Target, the regulatory protein GemA from Gammaproteobacteria incertae sedis (possibly a single domain of it): MTNQRHVALAKIHIAKKDLGMDEETYRAMLWTVARVHSAADLDDEGRQAVLAHLVARGAKVSTSHRGGQSRPPARARFIHHLWNRLADAGAVEHKSGLGAWLMSNTKRFHPQGTGWSKPEFLPDDLKNQIIEQLKQWAARDGVKWR

Starting antibody Fv, heavy and light variable domains: VH: QVQLQESGPGLVKPSETLSLTCTVSGGSISSSGNSWGWIRQPPGKGLEWIGSILYGEEPKYNPSLKSRVTISVDTSKNQFSLKMNSMTAADTAVYYCARLGSGDPGSPPPPPAKGFDYWGQGTLVTVSS VL: QSALTQPPSVSGAPGQRVAISCTGSSANGGESRLVHWYQQLPRTAPKLLIYGSKRRASGVPDRFSGSQSGTSASLVITGLQPEDEADYFCQSKGSDGSSRVFGTGTKVTVL

In silico complex, binder last:
């Protein structure tokens, strides 16, 4: 968490310098993209939004923009894996149903009440909760996942 | 609750195309999660899955029949259909439509998918000159 | 793409117990898949009996039960009744993840 924050802030700083942004333009961008006056006030979503914006404008930052080089999106991939194993076993009828299932099961946690349809967008605590739910599902139905 | 009814000709000539329709009542074929299938049974023999369709996705077909089968949906009539080309005497069978019931996507942990939980009464299709 | 293997027939007297096996092969994938069971009374459509290998469909008496171990599943009928005389089919997902594969069918005869 703190290490990821530090790395993301460093990448934003590098992207700002790479684009040659003056301080006034940079601060206007922070307000427009994330409604903060300083990068120190960004939360995790805000830092990713700002970094994506700067990359879209041509900033050259490492493809590993999440708190370190080579850090994979392992939990999101694991959610997909567990879902696919449930589907292969027939506990889930369609692999394509993950989005609808996730939205329904995360609705109460979502700021707009809609839920998340993609594992990649889940907050970290919810990723862990979803993984445990899928593991429990597999165990109850006798589905091996590894 | 959900009811399915097959309709179509009972007699088809060799080399011609079978066209069957399944009318669904008590549920919508466009609702998420459930898919809709065709199964056949030659007289005195076992069940053979022909194919199924989830609304909004490409149909899935039995590989042995895929080259001559088309399954489609008409949401305005709440119907799904089977078209099978190049019929032969070996295709004489009772043809069923059925629903592939899904687990409830909103309930963790959901119950498992239910297989074919609702069936039509079946319609005999005879391929004869 | 072999059908699931079932014995062609089993028989029992009223009140007895019969069991029907449903076996996949290595060629159909090495992993177990959930198995559904259907009862087909003479000249009628199949009816879902057991789903998810062990769960009874609505309205099915508890003398019907299902279980699974590895790639082999079993349907057990206890307290056999004359009305249980029917064909029984198992069914699972195919190894390609989209096909549906039925068993060869078992005729239950009540003596």
């Amino acid at each position: 968490m703190t290490n990821q924050r530090h790395v993301a802030l460093a990448k934003i700083h590098i992207a700002k310098k790479d684009l040659g942004m003056d301080e006034e333009t940079y601060r206007a961008m922070l307000w427009t993209v994330a409604r903060v006056h300083s990068a120190a006030d960004l939360d995790d979503e805000g830092r990713q939004a700002v970094l994506a914006h700067l990359v879209a404008r041509g900033a050259k930052v490492s493809t590993s923009h999440r708190g370190g080089q080579s850090r994979p999106p392992a939990r999101a991939r694991f959610i997909h894996h567990l879902w696919n194993r449930l589907a292969d076993a027939g506990a889930v009828e369609h692999k394509s149903g993950l989005g609808a299932w996730l939205m329904s099961n995360t609705k109460r946690f979502h700021p707009q009440g809609t839920g998340w349809s993609k594992p990649e967008f889940l907050p970290d605590d919810l990723k862990n909760q979803i993984i445990e739910q899928l593991k429990q599902w597999a165990a109850r139905d006798g589905v091996k996942w590894r | 609750q959900v009811q399915l009814q097959e309709s179509g000709p009972g007699l088809v000539k060799p080399s011609e195309t079978l066209s069957l329709t399944c009318t669904v009542s008590g549920g919508s074929i466009s609702s998420s999660g459930n898919s809709w299938g065709w199964i056949r049974q030659p007289p005195g023999k076992g069940l053979e899955w022909i194919g199924s369709i989830l609304y909004g996705e490409e149909p899935k077909y039995n590989p042995s029949l895929k080259s001559r089968v088309t399954i489609s949906v008409d949401t305005s009539k709440n119907q799904f259909s089977l078209k099978m080309n190049s019929m032969t005497a070996a295709d004489t069978a009772v043809y069923y439509c059925a629903r592939l019931g899904s687990g409830d996507p909103g309930s963790p942990p959901p119950p498992p998918a239910k297989g074919f939980d609702y069936w039509g009464q079946g319609t005999l299709v005879t391929v004869s000159s | 793409q072999s059908a699931l293997t079932q014995p062609p027939s089993v028989s029992g007297a009223p009140g007895q117990r019969v069991a029907i096996s449903c076996t996949g092969s290595s060629a159909n994938g090495g992993e177990s898949r959930l198995v559904h069971w259907y009862q087909q009374l003479p000249r009628t459509a199949p009816k879902l009996l057991i789903y998810g290998s062990k769960r009874r469909a609505s309205g099915v008496p508890d003398r019907f039960s299902g279980s699974q171990s590895g790639t082999s599943a079993s349907l057990v009928i206890t307290g056999l009744q004359p009305e249980d005389e029917a064909d029984y089919f198992c069914q699972s997902k195919g190894s390609d993840g989209s096909s549906r594969v039925f068993g060869t069918g078992t005729k239950v005869t009540v003596l």

The site on GemA comprises helical residues from Trp83 to Ala89, the loop from Gly90 to His94, a helical stretch from Ser96 to Asn105, and a later patch from Gln133 to Val143. It offers tryptophan rings, exposed backbone, and charged side chains such as Arg85, Glu93, Arg140 and Asp141.

Antibody residues always carry the label heavy or light and are numbered sequentially along each chain; unlabelled residues belong to the target. At the start, prolines of heavy CDR-H3 lie against Trp137 and its neighbours, while the light chain holds the Gly90 loop and forms salt bridges to Arg85, Glu93 and Asp141.

All structures and binding outcomes here are computational estimates, and none has been measured. Each design is built on and compared with the template, meaning the best design so far.

## Design 1: heavy Gly33Tyr

Heavy Gly33Tyr, in CDR-H1, is predicted to strengthen binding. The glycine only grazes His94, whereas the tyrosine hydrogen-bonds to it through its own backbone. Since the ring does not make that bond, the benefit may come from replacing a flexible glycine with a residue that steadies the loop. Light Leu34 also gains contact with Gly90, although heavy CDR-H3 gives up some proline packing. This design becomes the template.

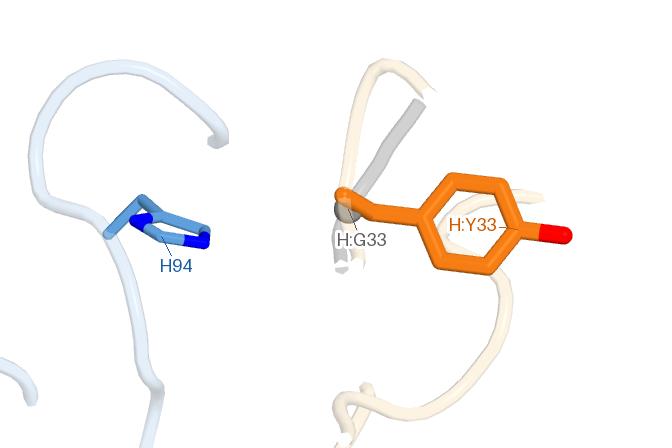
Heavy Gly33Tyr beside His94, with the old side chain in gray, the new one in orange and target residues in blue. These views use one predicted model apiece and draw its polar contacts as dashes; the discussion ignores those that don't recur across predictions.

## Design 2: heavy Leu54Gly

With heavy Leu54Gly, in CDR-H2, computed binding goes down. The leucine rests against His94, and glycine has no side chain to fill that space. The hydrogen bonds from heavy Tyr33 to His94 and from heavy Glu57 to Ser96 also disappear, suggesting that the leucine supports its polar neighbours. The template is unchanged.

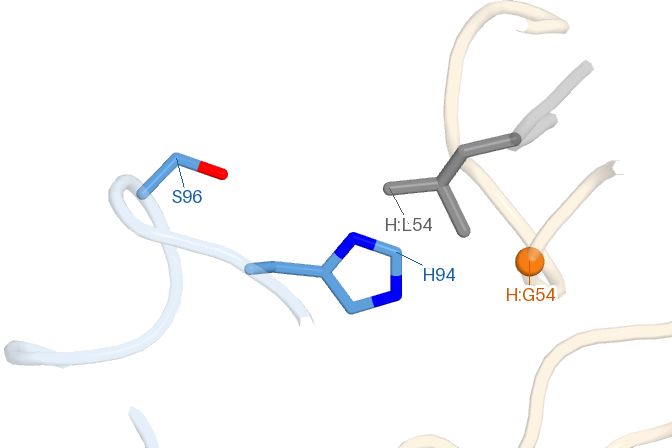
Heavy Leu54Gly, shown with His94 and Ser96.

## Design 3: heavy Pro110Met and light Leu34Tyr

Combining heavy Pro110Met with light Leu34Tyr is predicted to diminish binding sharply. In the template, heavy Pro110 lies against Trp101 and Trp137. Light Leu34, in CDR-L1, makes a backbone hydrogen bond with Ala89 and nestles against Gly90, Ala91 and Asp141. The mutant cannot be placed on the target with confidence, so its contacts are unknown. Lost proline rigidity or crowding by the tyrosine could each be responsible. Neither mutation is kept.

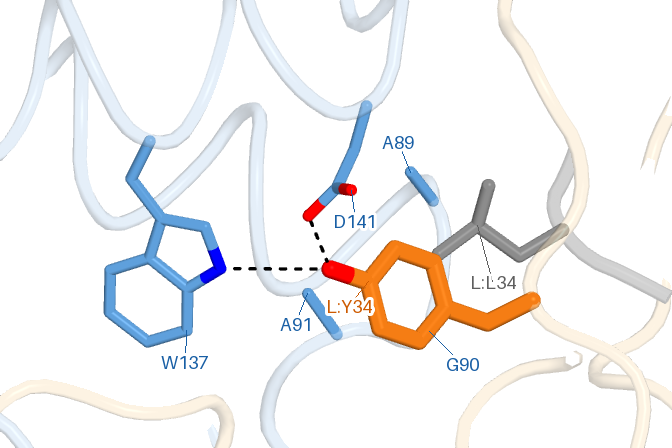
Light Leu34Tyr, shown with Ala89, Gly90, Ala91, Trp137 and Asp141.

## Design 4: heavy Lys60Ser and heavy Leu100Gly

The design carrying heavy Lys60Ser and heavy Leu100Gly underperforms in silico. Heavy position 60, in CDR-H2, has no stable target contact with either residue. Heavy Leu100, in CDR-H3, packs against Glu93, which the glycine hardly reaches. Heavy Ser35 gains a hydrogen bond to Glu93, but the bonds to His94 and Ser96 are lost. The missing leucine is the likelier cause, though the pair does not isolate it. The template stands.

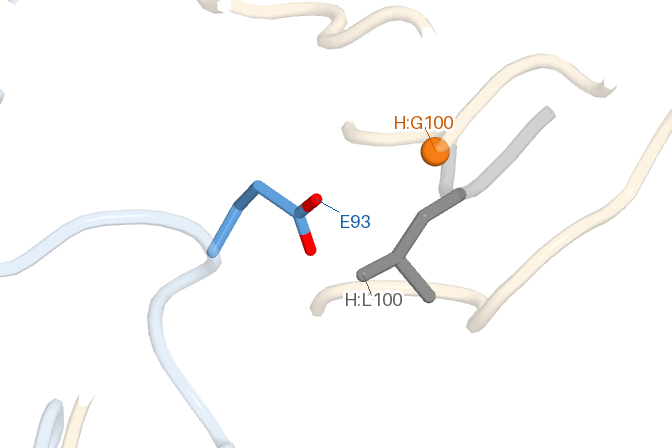
Heavy Leu100Gly, shown with Glu93.

## Design 5: heavy Pro109Phe

Heavy Pro109Phe, in CDR-H3, is predicted to boost binding. The proline packs against Trp137, while the phenylalanine merely brushes Trp101, so direct contacts do not explain the gain. Nearby, heavy Pro111 now lies against Trp83. Releasing the backbone constraint of one proline may let the rest of the loop settle among the tryptophans. The mutation joins the template.

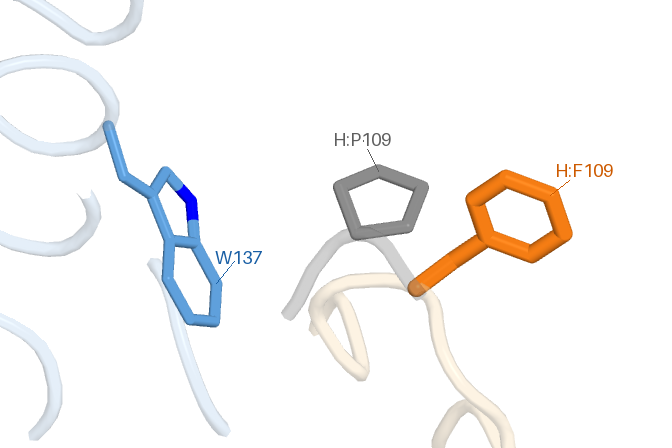
Heavy Pro109Phe, shown with Trp137.

## Design 6: heavy Gly56Phe

Heavy Gly56Phe, in CDR-H2, is predicted to weaken binding. The glycine has no lasting target contact, and the ring only skims Ser96. Contacts offer little explanation, beyond showing that the added bulk finds almost nothing to pack against. The glycine stays.

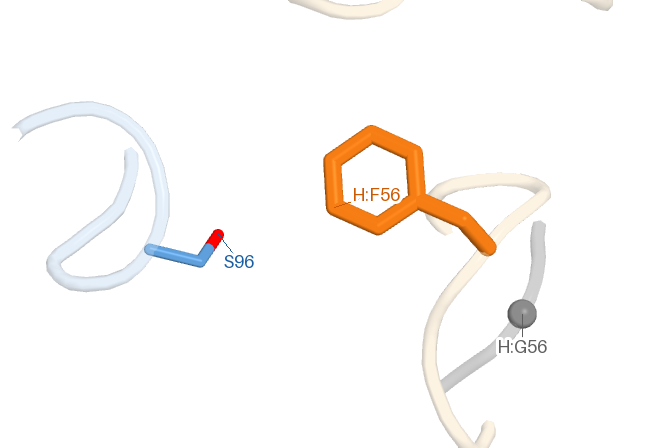
Heavy Gly56Phe, shown with Ser96.

## Design 7: light Arg55Tyr

Light Arg55Tyr, in CDR-L2, leaves computed binding about the same. The arginine's salt bridge with Asp141 gives way to tyrosine hydrogen bonds with Asp141 and the backbone of Arg140. Heavy CDR-H3 gains bonds to Arg140, but heavy Pro111 loses its packing on Trp83 and Trp101. These changes appear to cancel, and the template keeps its arginine.

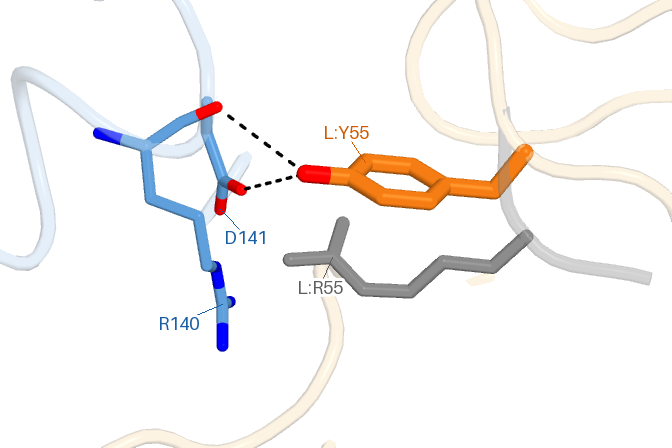
Light Arg55Tyr, shown with Arg140 and Asp141.

## Design 8: heavy Pro105Tyr and heavy Gly106Phe

Heavy Pro105Tyr together with heavy Gly106Phe, both in CDR-H3, outperforms the template in silico. Heavy Pro105 packs on Ala100 and shares a backbone hydrogen bond with Trp101. The tyrosine spreads over Gly97, Ala100 and Trp101, and its backbone bonds to Ser104 and Asn105. Small residues on a helix leave a shallow surface that can suit a flat ring.

Heavy Phe106 gives up the glycine's backbone bond to Ser104 and makes only glancing contact, while heavy Ser107 gains a backbone bond to Trp101. The tyrosine has the richer contacts, but credit belongs to the pair, and both enter the template.

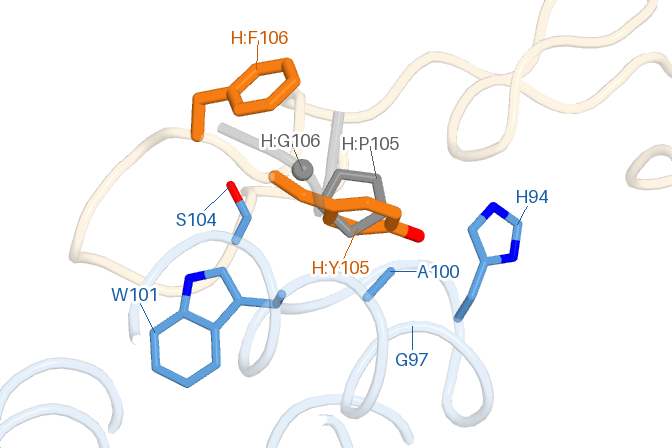
Heavy Pro105Tyr and heavy Gly106Phe, shown with His94, Gly97, Ala100, Trp101 and Ser104.

## Design 9: light Arg55Tyr

On the updated template, light Arg55Tyr is predicted to bind worse. The arginine pairs with Asp141 while sitting near the like charge of Arg140. Tyrosine removes that possible repulsion, but retains only a hydrogen bond to Asp141. Heavy CDR-H3 gains packing on Gln133 and Gln136 yet loses contacts with Ala100, Trp101 and Asn105. An exchange that was neutral earlier may cost more now that the loop has more to lose on this helix. It is not carried forward.

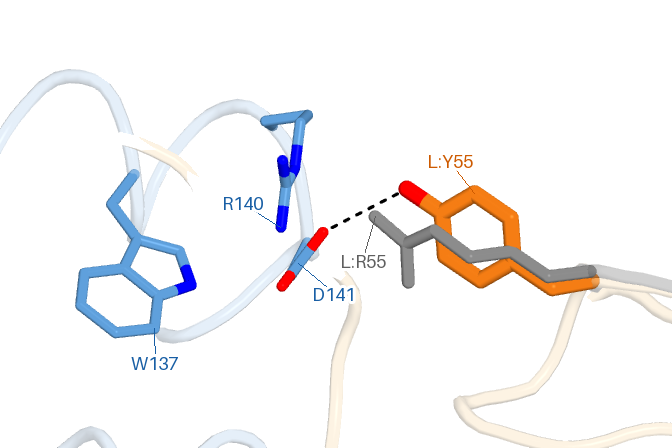
Light Arg55Tyr, shown with Trp137, Arg140 and Asp141.

## Design 10: heavy Tyr33Asp and light Lys93Ile

Computed binding goes down steeply with heavy Tyr33Asp and light Lys93Ile. Heavy Asp33 preserves the backbone bond to His94. Light Lys93, in CDR-L3, hydrogen-bonds to the backbone of Ala87, Val92 and Glu93, whereas isoleucine keeps only the packing on Gly90. Backbone carbonyls near the end of a helix suit a positively charged donor, which a hydrocarbon cannot replace. Heavy CDR-H3 also loses contacts. The lysine's removal probably matters, but the aspartate may contribute too. Both mutations are dropped.

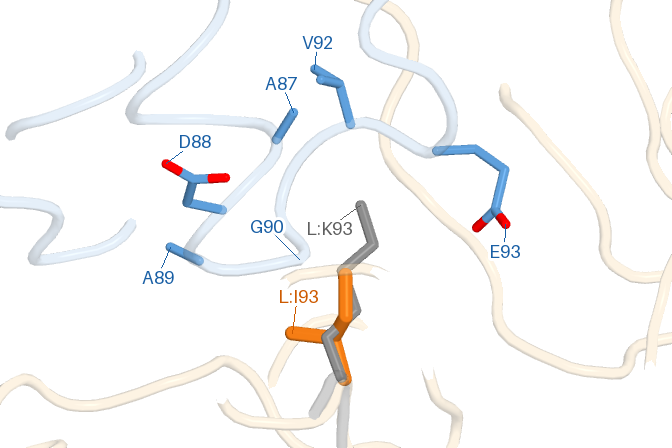
Light Lys93Ile, shown with Ala87, Asp88, Ala89, Gly90, Val92 and Glu93.

## Design 11: heavy Gly56Phe

Heavy Gly56Phe, on the current template, makes little difference to predicted binding. Neither residue holds a contact with the target. Heavy Tyr33 and heavy Ser35 gain contacts around His94, while heavy CDR-H3 loses some at Ala100 and Asn105. The ring again finds no useful partner, and the template is retained.

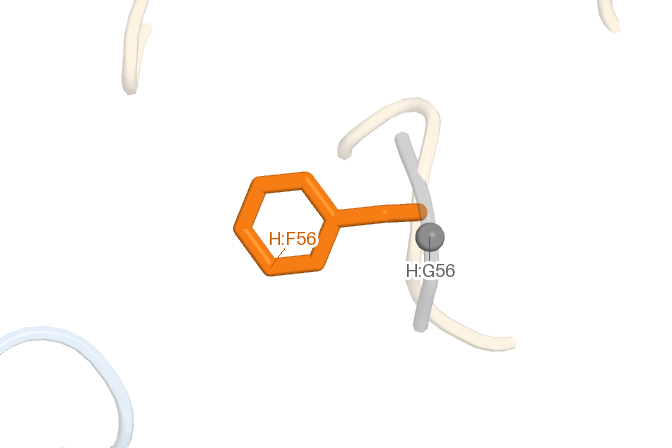
Heavy Gly56Phe, with no target residue near enough to be drawn.

## Design 12: heavy Leu54Arg

Heavy Leu54Arg is predicted to diminish binding. Arginine maintains the leucine's packing on His94 and adds a hydrogen bond to Ser96, but light Lys93 loses its bond to the backbone of Glu93. An extra bond need not pay for confining a long, charged side chain. Taken with the glycine variant, this suggests that the position prefers moderate hydrophobic bulk. The leucine remains.

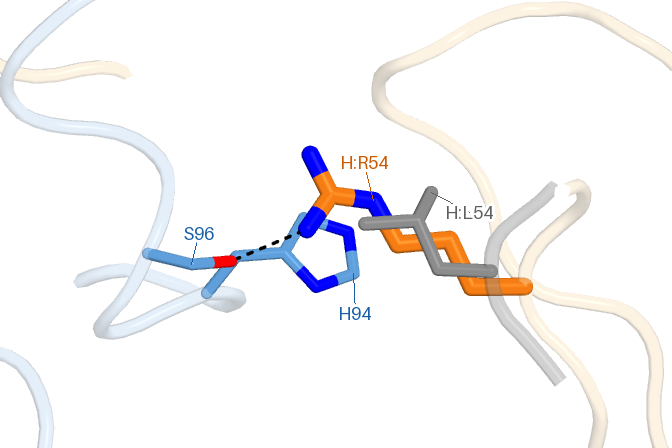
Heavy Leu54Arg, shown with His94 and Ser96.

## Design 13: heavy Lys60Tyr

Computed binding is essentially unchanged by heavy Lys60Tyr. Neither side chain engages the target, which fits a position outside the interface. The mutation is not adopted.

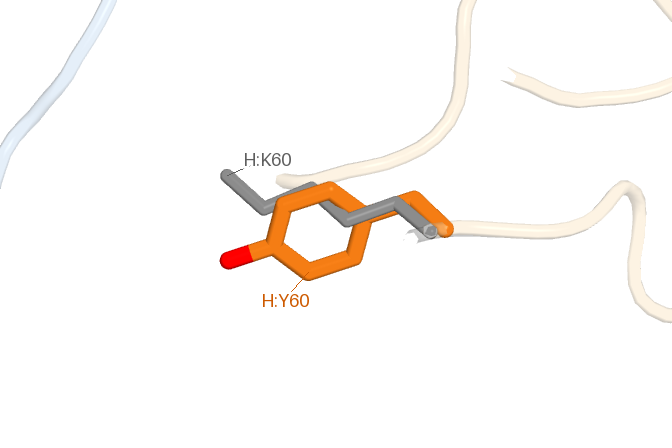
Heavy Lys60Tyr, with no target residue within drawing range.

## Design 14: heavy Ser32Asp and heavy Gly56Phe

Pairing heavy Ser32Asp, in CDR-H1, with heavy Gly56Phe is predicted to weaken binding. Neither original residue has a stable contact. The antibody shifts on the target, so that heavy Asp32 grazes Thr32, and heavy Phe56 packs against Met29 and Arg57 and bonds to the latter through its backbone. Meanwhile heavy Tyr105 and heavy Ser107 lose their bonds to Asn105. The new contacts outside the site apparently fail to repay the rearrangement, and the template stays as it is.

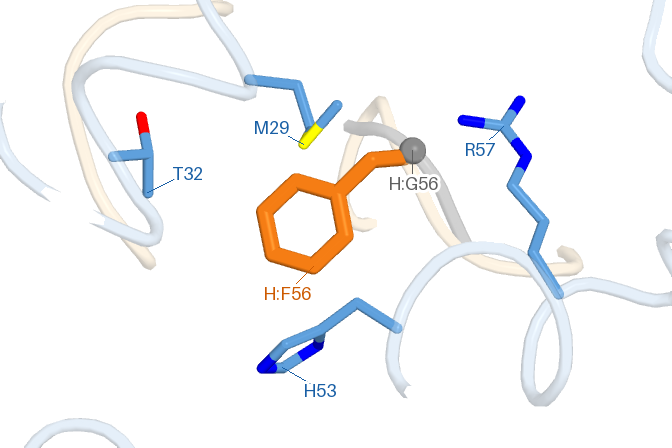
Heavy Gly56Phe with Met29, Thr32, His53 and Arg57, the old binder being superimposed on the new pose.

## Design 15: heavy Ser32Asp and heavy Leu54Arg

Heavy Ser32Asp with heavy Leu54Arg underperforms in silico. The aspartate just reaches His94, where the serine had no firm contact. The arginine again packs on His94 and adds a bond to Ser96, and light Lys93 again loses its bond to Glu93. This resembles the arginine mutation alone, with no rescue by the aspartate. Neither is kept.

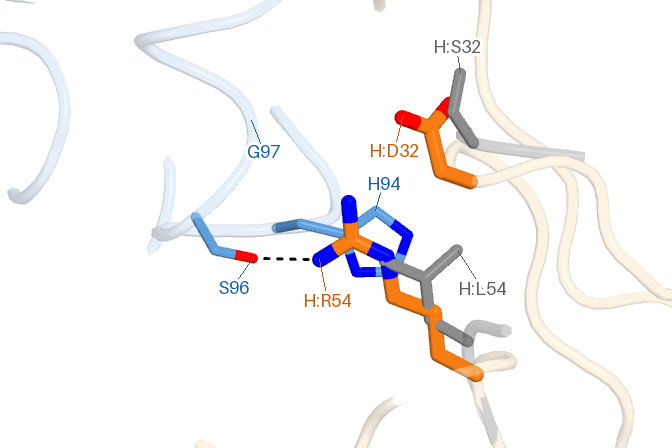
Heavy Leu54Arg and heavy Ser32Asp, shown with His94, Ser96 and Gly97.

## Design 16: heavy Lys60Tyr and heavy Pro111Gly

With heavy Lys60Tyr and heavy Pro111Gly, the antibody is predicted to bind worse. Heavy position 60 remains out of contact. Heavy Pro111 packs against Trp83 and Trp101, whereas glycine only brushes Ala91, Trp137 and Asp141. The loop finds some new contacts but loses backbone bonds to Trp101, Ser104 and Asn105. Because heavy Lys60Tyr alone is neutral on this template, the loss points to the proline, which likely supplies both packing and stiffness. The template is unchanged.

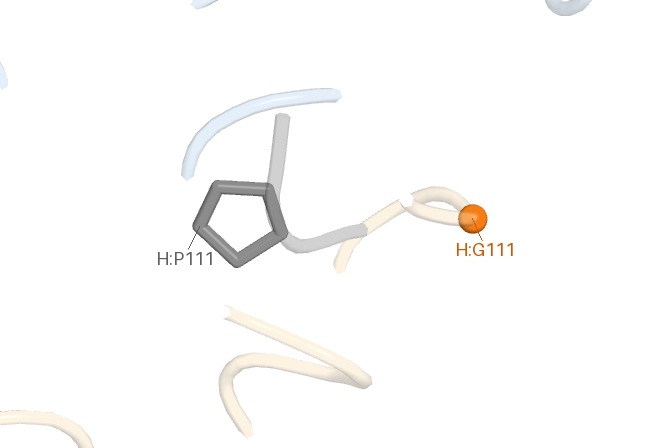
Heavy Pro111Gly, with the old binder overlaid on the new pose and no target residue close enough to be drawn.

## The final design and what GemA favors

The best design overall is design 8, carrying heavy Gly33Tyr, heavy Pro105Tyr, heavy Gly106Phe and heavy Pro109Phe. It is predicted to bind far better than the starting antibody, with moderate confidence in the modelled interface.

Final sequence: VH: QVQLQESGPGLVKPSETLSLTCTVSGGSISSSYNSWGWIRQPPGKGLEWIGSILYGEEPKYNPSLKSRVTISVDTSKNQFSLKMNSMTAADTAVYYCARLGSGDYFSPFPPPAKGFDYWGQGTLVTVSS VL: QSALTQPPSVSGAPGQRVAISCTGSSANGGESRLVHWYQQLPRTAPKLLIYGSKRRASGVPDRFSGSQSGTSASLVITGLQPEDEADYFCQSKGSDGSSRVFGTGTKVTVL

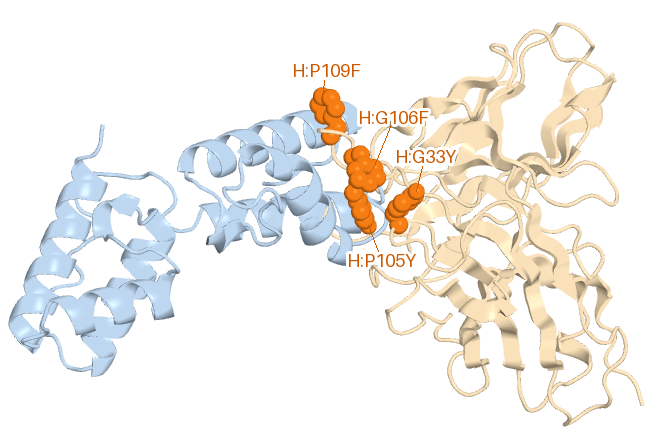
The whole final complex, with the target in pale blue, the binder in pale orange and side chains that differ from the start as orange spheres.

The predictions favor a heavy CDR-H3 that lays rings against Trp83, Trp101 and Trp137. Heavy Pro110, Pro111 and Pro112 supply compact packing, with the clearest evidence for heavy Pro111, while heavy position 109 does better with phenylalanine than proline. The aromatic pair at heavy 105 and 106 is also favored, with the tyrosine covering Gly97, Ala100 and Trp101.

Around the target's Gly90 loop, the models favor tyrosine over glycine at heavy 33 and leucine at heavy 54. Paired mutations also suggest keeping leucine at heavy 100 and light 34, and a charged hydrogen-bond donor at light 93. Light Glu31, Arg100 and Arg55 complement the target's Arg85, Glu93 and Asp141 respectively, though only light Arg55 is tested.

The predictions argue against replacing packing residues with glycine, putting arginine at heavy 54, or trading the salt bridge of light Arg55 for tyrosine hydrogen bonds. Aromatic bulk at heavy 56 or 60, where there is little target surface to meet, brings no computed benefit.